Student: The target is a CRM domain-containing protein from Gammaproteobacteria, possibly just one domain of it: MNSADKKKLRAQAHSLKPVIMIGQSGLTAAVLAEIELALNSHELIKVRIRAEREDRKLISEKICADTGAELIQSIGQIAVIYRLNPDK

The starting binder is a nanobody, numbered sequentially along its chain: EVQLVESGGGLVQPGGSLRLSCAASGRTNDIFLTGWFRQAPGQEREFVALIQWRRGHVDYSDSAKGRFTISRDNAKNTVYLQMNSLKPEDTGVYFCAAVFEDGDGTIYWGQGTQVTVSS

Folding the sequences together gives this model.
Amino acid sequence: MNSADKKKLRAQAHSLKPVIMIGQSGLTAAVLAEIELALNSHELIKVRIRAEREDRKLISEKICADTGAELIQSIGQIAVIYRLNPDK
Amino acid sequence: EVQLVESGGGLVQPGGSLRLSCAASGRTNDIFLTGWFRQAPGQEREFVALIQWRRGHVDYSDSAKGRFTISRDNAKNTVYLQMNSLKPEDTGVYFCAAVFEDGDGTIYWGQGTQVTVSS
Repeated sequence: MNSADKKKLRAQAHSLKPVIMIGQSGLTAAVLAEIELALNSHELIKVRIRAEREDRKLISEKICADTGAELIQSIGQIAVIYRLNPDK
Repeated sequence: EVQLVESGGGLVQPGGSLRLSCAASGRTNDIFLTGWFRQAPGQEREFVALIQWRRGHVDYSDSAKGRFTISRDNAKNTVYLQMNSLKPEDTGVYFCAAVFEDGDGTIYWGQGTQVTVSS
């Protein structure tokens, strides 16, 4: 995805509220399944990662690798991720 | 359980080089990524570099780009951080971290190796 496309997605994400919360239990199979469903439904979602900054970096890497989503933006505890659903 | 042991730290003059090693033992066959972080006294631990084992993807902090290179040796279950053109602001304790492919995102940390860059 080029930088112009990411800029558009960042603008769209501005008004979104977090859809998924990752808490003390971490990135469980249940949480990952919720992320998959949300990506299929909305394509562009916010995930709140309630962890220390260094942990958030690594958790977001795993989320994107596991779901095939692209990280659009990371601000504080919020990761904005995007995955096209071609059947939508 | 995975155990991570960092090595290769030391005292070096500005402009010098060091190669850090992060050796993994125990559960090593499904590591998703290994990352390097550093912490100076009184500062938060900050990201330096990461490598995804199977995918080969690497990422660097802005301060590491162009000076540091992360790599791995599959046969030794070891990840290296080659640090060139070292500066006093690179001083700190360097930690490696690992995340597993099929885990719950739990992060396993090493105990750290000291890097000191001073004239």

Where do they meet?

Tutor: Mainly along the target's helical stretch from Arg53 to Asp66, where hydrophobic Leu58 and Ile59 lie among charged residues. Nearby are strand residue Ile22 and the loop Ser25, Gly26, Leu27. All structures and outcomes here are computed, with none measured experimentally. Each round makes swaps in the working design, the best nanobody so far.

Student: What happens with leucine 33 to serine in CDR1, plus arginine 55 to serine in CDR2?

Tutor: The pair is predicted to weaken binding greatly. Leu33 rests against target Leu58 and Glu61, and Arg55 against Ala65. The variant cannot be placed reliably, perhaps because serines are too short to cover those surfaces.

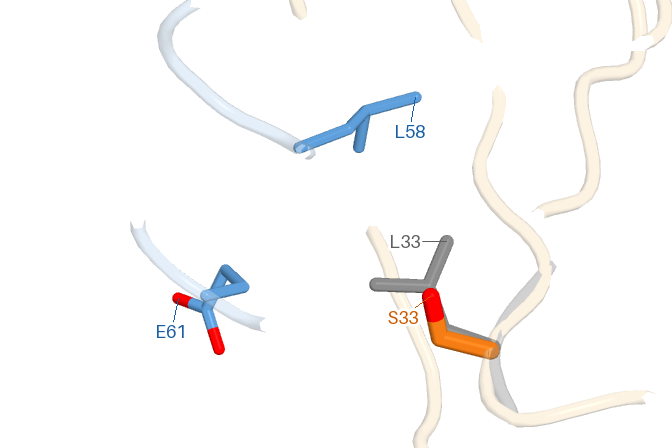
Leucine 33 to serine, overlaid on the earlier pose near Leu58 and Glu61, with the old side chain gray, the new orange and target residues blue. The close-ups each come from a single predicted structure, whose polar contacts are dashed; some don't hold up in repeat predictions, and the text doesn't count them.

Student: And arginine 55 to isoleucine, with isoleucine 107 to valine in CDR3?

Tutor: That scores below the working design. Ile107 lies against target Asp55 and Leu58, and valine offers one carbon less. With no dependable pose, though, either swap could be responsible.

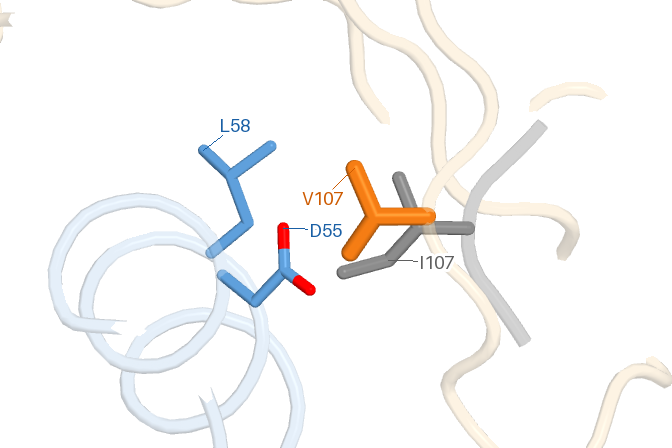
Isoleucine 107 to valine beside target Asp55 and Leu58.

Student: What about phenylalanine 100 to serine and aspartate 102 to proline, both in CDR3?

Tutor: They are predicted to be severely damaging, and the pose becomes uncertain. Phe100 only grazes target Lys62 and Asp102 has no lasting contact, so contacts explain little. The loop's shape may be disturbed.

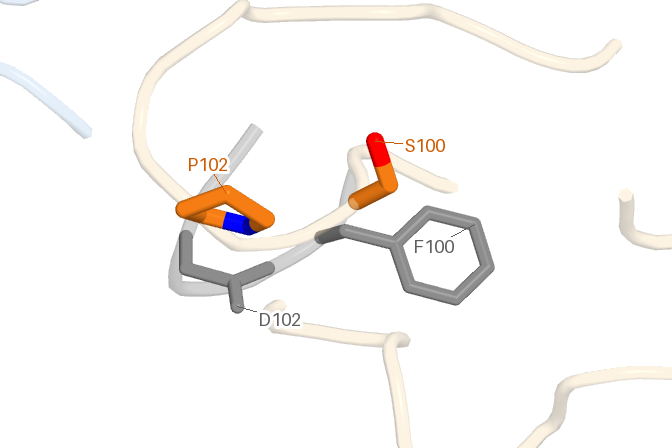
Phenylalanine 100 to serine and aspartate 102 to proline, with no target residue close enough to show.

Student: How do phenylalanine 32 to glutamate in CDR1 and histidine 57 to tyrosine in CDR2 fare?

Tutor: The modelled interface deteriorates sharply, leaving no trustworthy pose. Phe32 covers target Glu61, Lys62 and Ala65, while the binder's His57 merely brushes Glu61. Replacing the ring with an acid beside another acid may be costly.

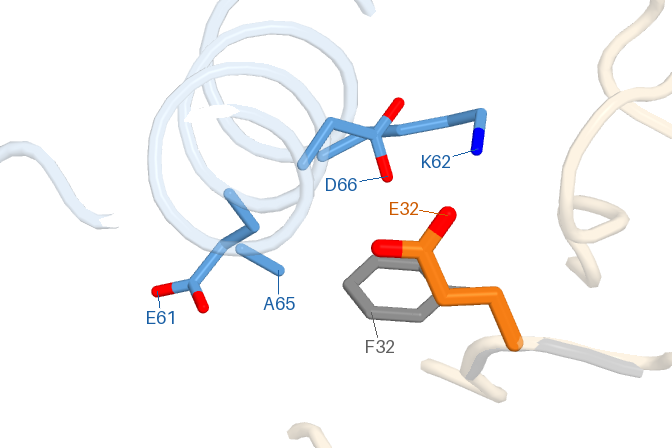
Phenylalanine 32 to glutamate, overlaid near target Glu61, Lys62, Ala65 and Asp66.

Student: Take leucine 33 to methionine, with valine 99 to leucine in CDR3.

Tutor: This is predicted to bind better and becomes the working design. Met33 keeps target Leu58 and Glu61, and Leu99 keeps Leu58 and Lys62. The binder's His57 gains a hydrogen bond to Glu61, while Phe32 stops leaning on it. Longer hydrophobic side chains may fit more snugly, but neither swap earns credit alone.

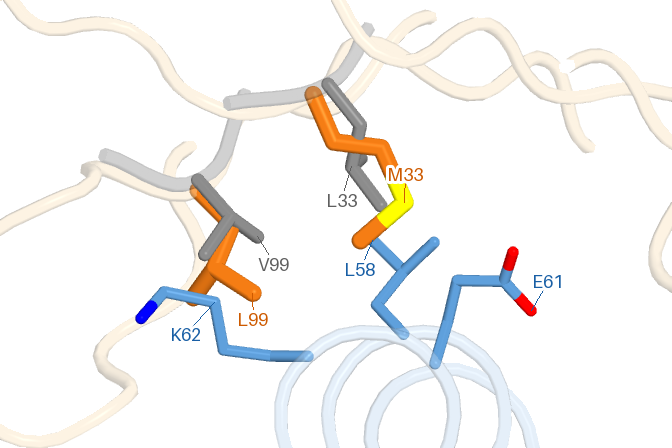
Leucine 33 to methionine and valine 99 to leucine against target Leu58, Glu61 and Lys62.

Student: Then phenylalanine 100 to glycine and isoleucine 107 to tyrosine?

Tutor: That scores far below the working design, without a settled pose. Tyrosine may crowd Ile107's place against target Asp55 and Leu58, and glycine may slacken the loop.

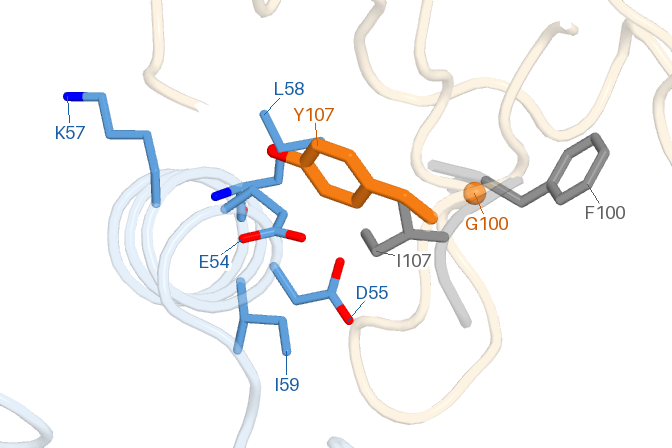
Isoleucine 107 to tyrosine and phenylalanine 100 to glycine, overlaid near target Asp55, Leu58 and Ile59.

Student: What does glycine 105 to leucine do in CDR3?

Tutor: It is predicted to strengthen binding, so it is kept. Glycine hardly reaches target Leu27 and Ile59, whereas leucine nestles against both and Gly26, presumably burying hydrophobic surface. The backbone hydrogen bond with Leu27 passes from binder Asp104 to Gly103. Binder Leu50 also meets target Leu58, while framework Phe37 leaves Glu54.

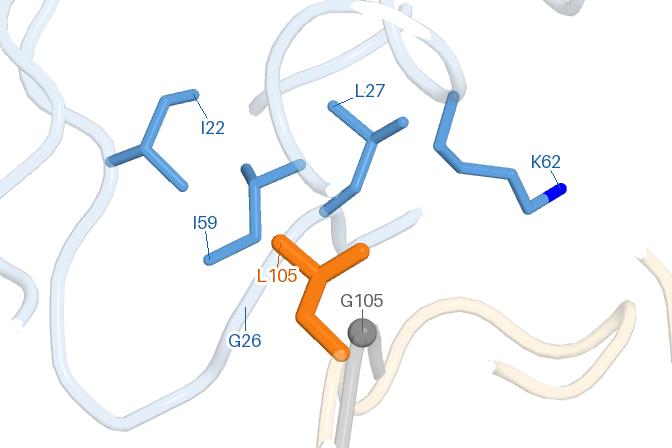
Glycine 105 to leucine among target Ile22, Gly26, Leu27, Ile59 and Lys62.

Student: And aspartate 102 to serine with leucine 105 to arginine?

Tutor: Together they are predicted to bind much worse. Arg105 retains only target Gly26, giving up Leu27 and Ile59, and Ser102 loses a faint touch on Lys62. The binder's Gly103 bond and Leu50 contact with Leu58 vanish, though Phe37 regains Glu54. A charge probably suits this hydrophobic patch poorly.

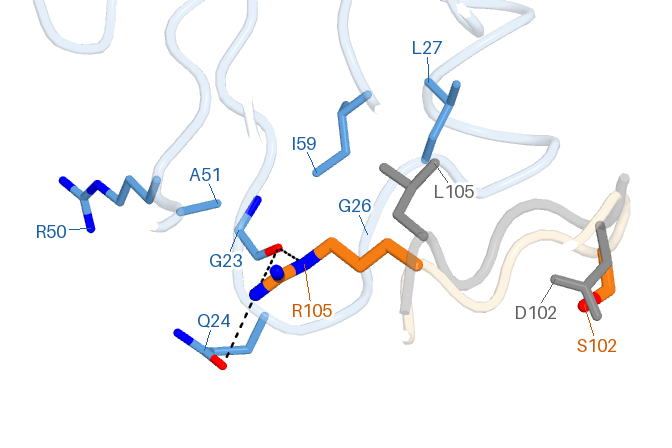
Leucine 105 to arginine and aspartate 102 to serine, with target Gly26, Leu27 and Ile59.

Student: How about phenylalanine 100 to leucine and aspartate 102 to glutamate?

Tutor: The modelled interface deteriorates. Leu100 still skims target Lys62, but Glu102 has no regular partner. Binder Glu101 gains a salt bridge to Lys62 and Phe37 meets Glu54, yet Gly103 loses its backbone bond with Leu27, which may matter more.

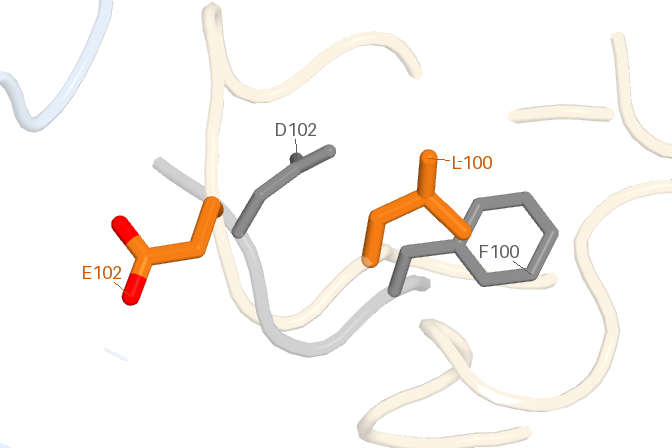
Phenylalanine 100 to leucine and aspartate 102 to glutamate, with no target residue near enough to draw.

Student: Consider glycine 35 to glutamate in CDR1, with aspartate 59 to lysine in CDR2.

Tutor: These are predicted to be highly damaging, and no reliable pose emerges. Asp59 forms a salt bridge with target Lys57, which lysine would probably repel. Gly35 has no consistent target contact, but glutamate might crowd the nanobody itself.

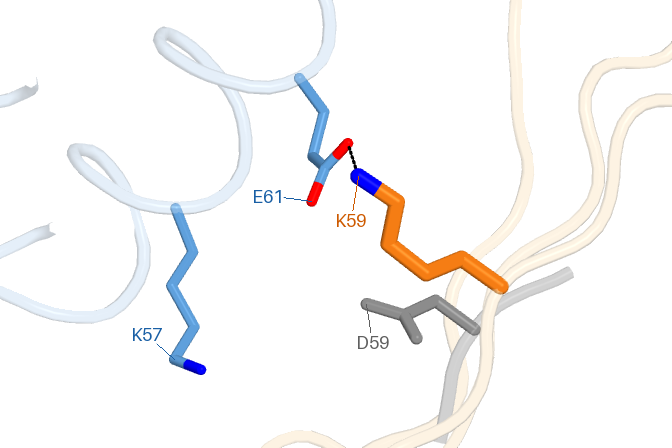
Aspartate 59 to lysine near target Lys57 and Glu61.

Student: What of aspartate 59 to glutamate and leucine 99 to isoleucine?

Tutor: The pair is predicted to be advantageous, and both join the working design. Glu59 preserves the bridge to target Lys57, though it too sits near negative Glu61. Ile99 holds Ile59 and Lys62 but releases Leu58. Binder Phe37, Glu44 and Ile107 gain contact with target Lys57, Arg53 and Ile59 respectively, suggesting the nanobody settles in better overall.

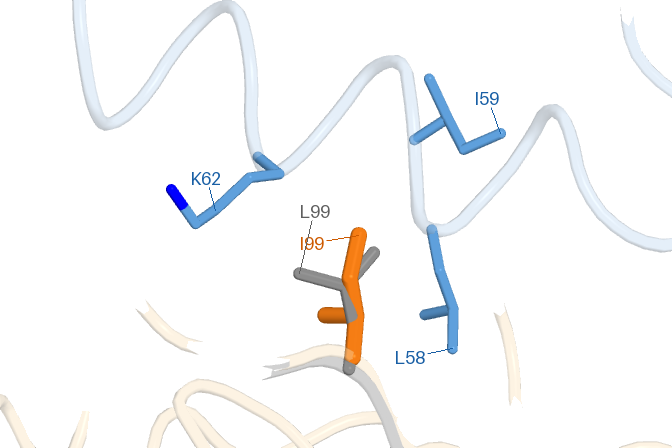
Leucine 99 to isoleucine beside target Leu58, Ile59 and Lys62.

Student: And isoleucine 99 to tyrosine with glutamate 101 to tryptophan?

Tutor: They score far below the working design, and placement becomes doubtful. Ile99 fits against target Ile59 and Lys62, and Glu101's backbone hydrogen-bonds to Lys62. The big rings may simply lack room.

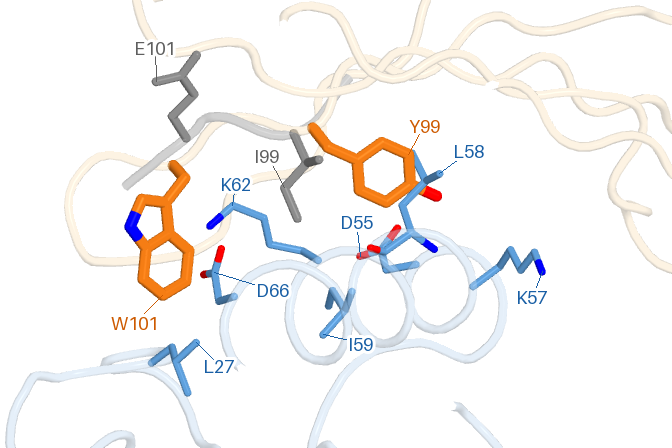
Isoleucine 99 to tyrosine and glutamate 101 to tryptophan, overlaid near target Leu58, Ile59, Lys62 and Asp66.

Student: What about phenylalanine 32 to tyrosine and isoleucine 99 to threonine?

Tutor: Binding is predicted to weaken greatly, with no clear pose. Both swaps bring hydroxyls to nonpolar contacts, Phe32's with target Lys62 and Ala65 and Ile99's with Ile59 and Lys62. Burying them unpaired could be costly.

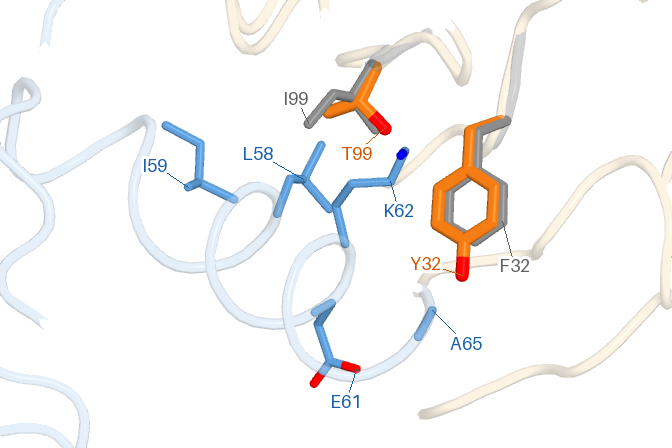
Phenylalanine 32 to tyrosine and isoleucine 99 to threonine, overlaid near target Ile59, Lys62 and Ala65.

Student: Take alanine 97 to threonine in CDR3, with isoleucine 107 to valine.

Tutor: The modelled interface deteriorates badly, and the pose is unresolved. Ala97 lies just within reach of target Leu58, so threonine may intrude. Valine may underfill Ile107's space against Asp55, Leu58 and Ile59.

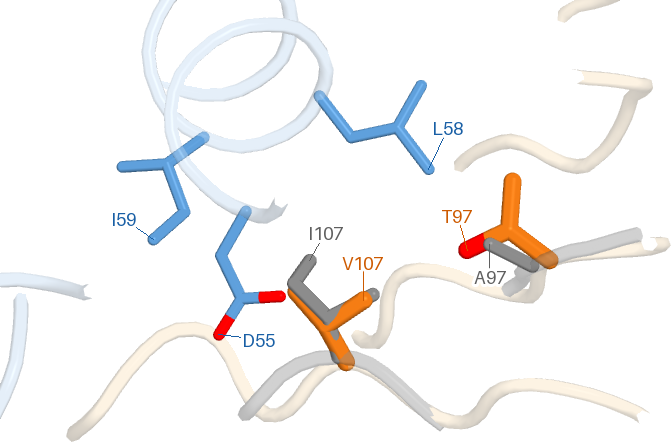
Isoleucine 107 to valine and alanine 97 to threonine, overlaid near target Asp55, Leu58 and Ile59.

Student: How do glutamate 59 to isoleucine and leucine 105 to lysine compare?

Tutor: They are predicted to bind far worse, with no dependable placement. Isoleucine cannot form the salt bridge to target Lys57. Lysine brings charge to Leu105's seat on Gly26, Leu27, Ile59 and Lys62, plausibly repeating arginine's mismatch.

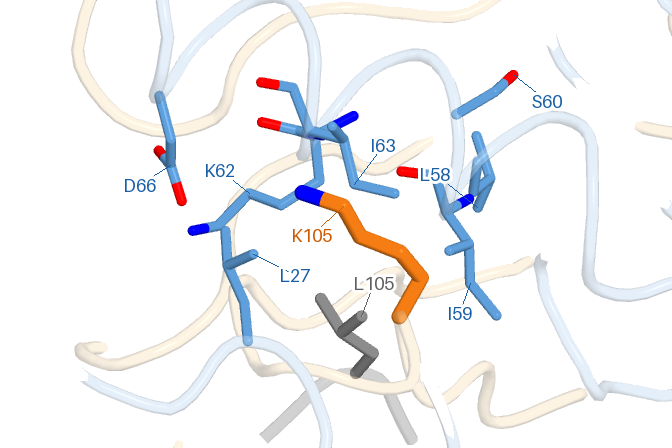
Leucine 105 to lysine, overlaid near target Leu27, Ile59 and Lys62.

Student: And phenylalanine 32 to histidine, with alanine 98 to glycine in CDR3?

Tutor: That scores far lower, and the pose is uncertain. Histidine is smaller and more polar than the ring covering target Lys62 and Ala65. Ala98 scarcely meets Leu58, so glycine might act through loop flexibility.

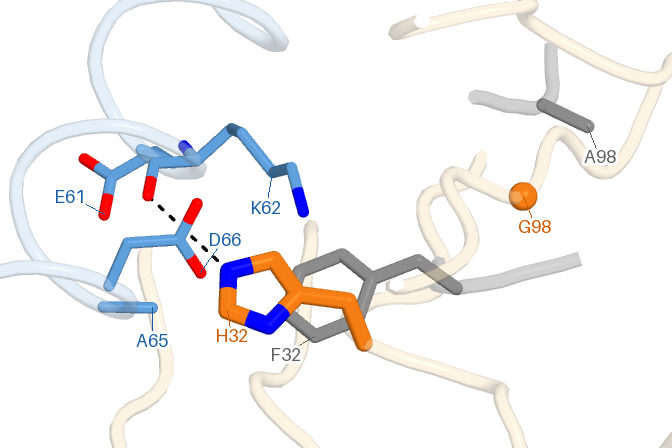
Phenylalanine 32 to histidine and alanine 98 to glycine, with target Glu61, Lys62, Ala65 and Asp66.

Student: What if phenylalanine 32 to histidine accompanies glycine 103 to proline?

Tutor: This is predicted to be very damaging, again without a firm pose. Besides the altered ring, proline restricts the backbone and lacks an amide hydrogen, which could disrupt Gly103's bond with target Leu27.

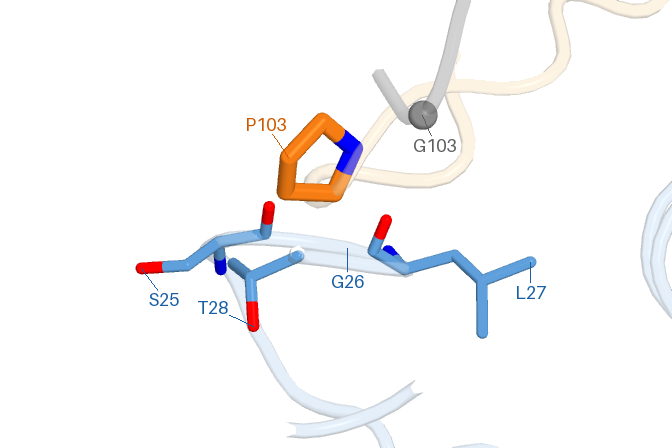
Glycine 103 to proline, overlaid near target Ser25, Gly26 and Leu27.

Student: And leucine 105 to valine with isoleucine 107 to leucine?

Tutor: They are predicted to weaken binding markedly, and the binder finds no convincing position. Both remain hydrophobic, so shape probably matters: valine may fall short of target Leu27, and leucine branches differently against Leu58 and Ile59.

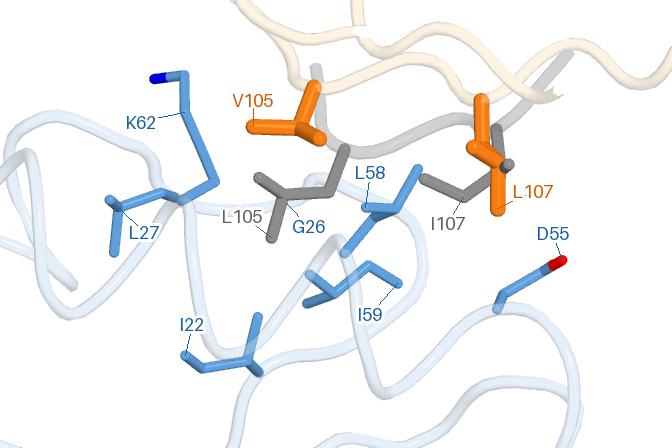
Leucine 105 to valine and isoleucine 107 to leucine, overlaid near target Leu27, Asp55, Leu58 and Ile59.

Student: Which design comes out best?

Tutor: The one carrying Met33, Glu59, Ile99 and Leu105, predicted to bind far better than the start, with a confidently modelled interface: EVQLVESGGGLVQPGGSLRLSCAASGRTNDIFMTGWFRQAPGQEREFVALIQWRRGHVEYSDSAKGRFTISRDNAKNTVYLQMNSLKPEDTGVYFCAAIFEDGDLTIYWGQGTQVTVSS

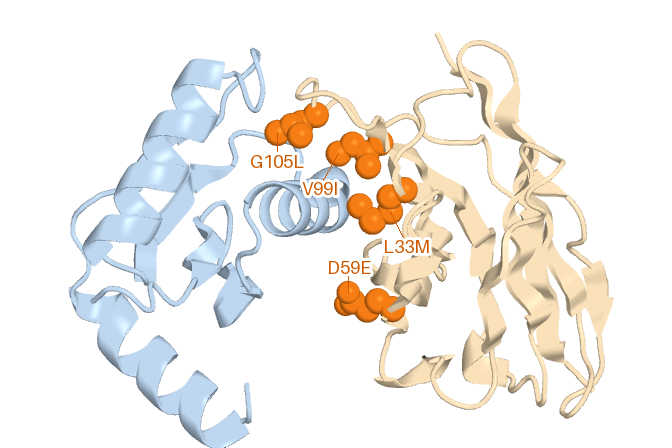
The final complex, with target pale blue, binder pale orange and side chains changed from the start as orange spheres.

Student: So what does this target want?

Tutor: The predictions favor well-fitted hydrophobic side chains over its Leu27, Leu58 and Ile59. The binder supplies Met33, Ile99, Ile107 and Leu105, the only gain traced to a single swap. They also favor keeping Phe32 against target Lys62 and Ala65, an acid at binder position 59 facing Lys57, and Gly103's backbone bond with Leu27. The framework contributes too: Glu44 and Arg45 form salt bridges with target Arg53 and Glu54, while Phe37, Phe47 and Trp109 rest along the helix.

They disfavor charge at binder position 105, polar replacements at 32, 33 or 99, reshaping Ile107, and prolines or extra glycines in CDR3. These warnings come from paired swaps, mostly without reliable poses, so individual blame remains an inference.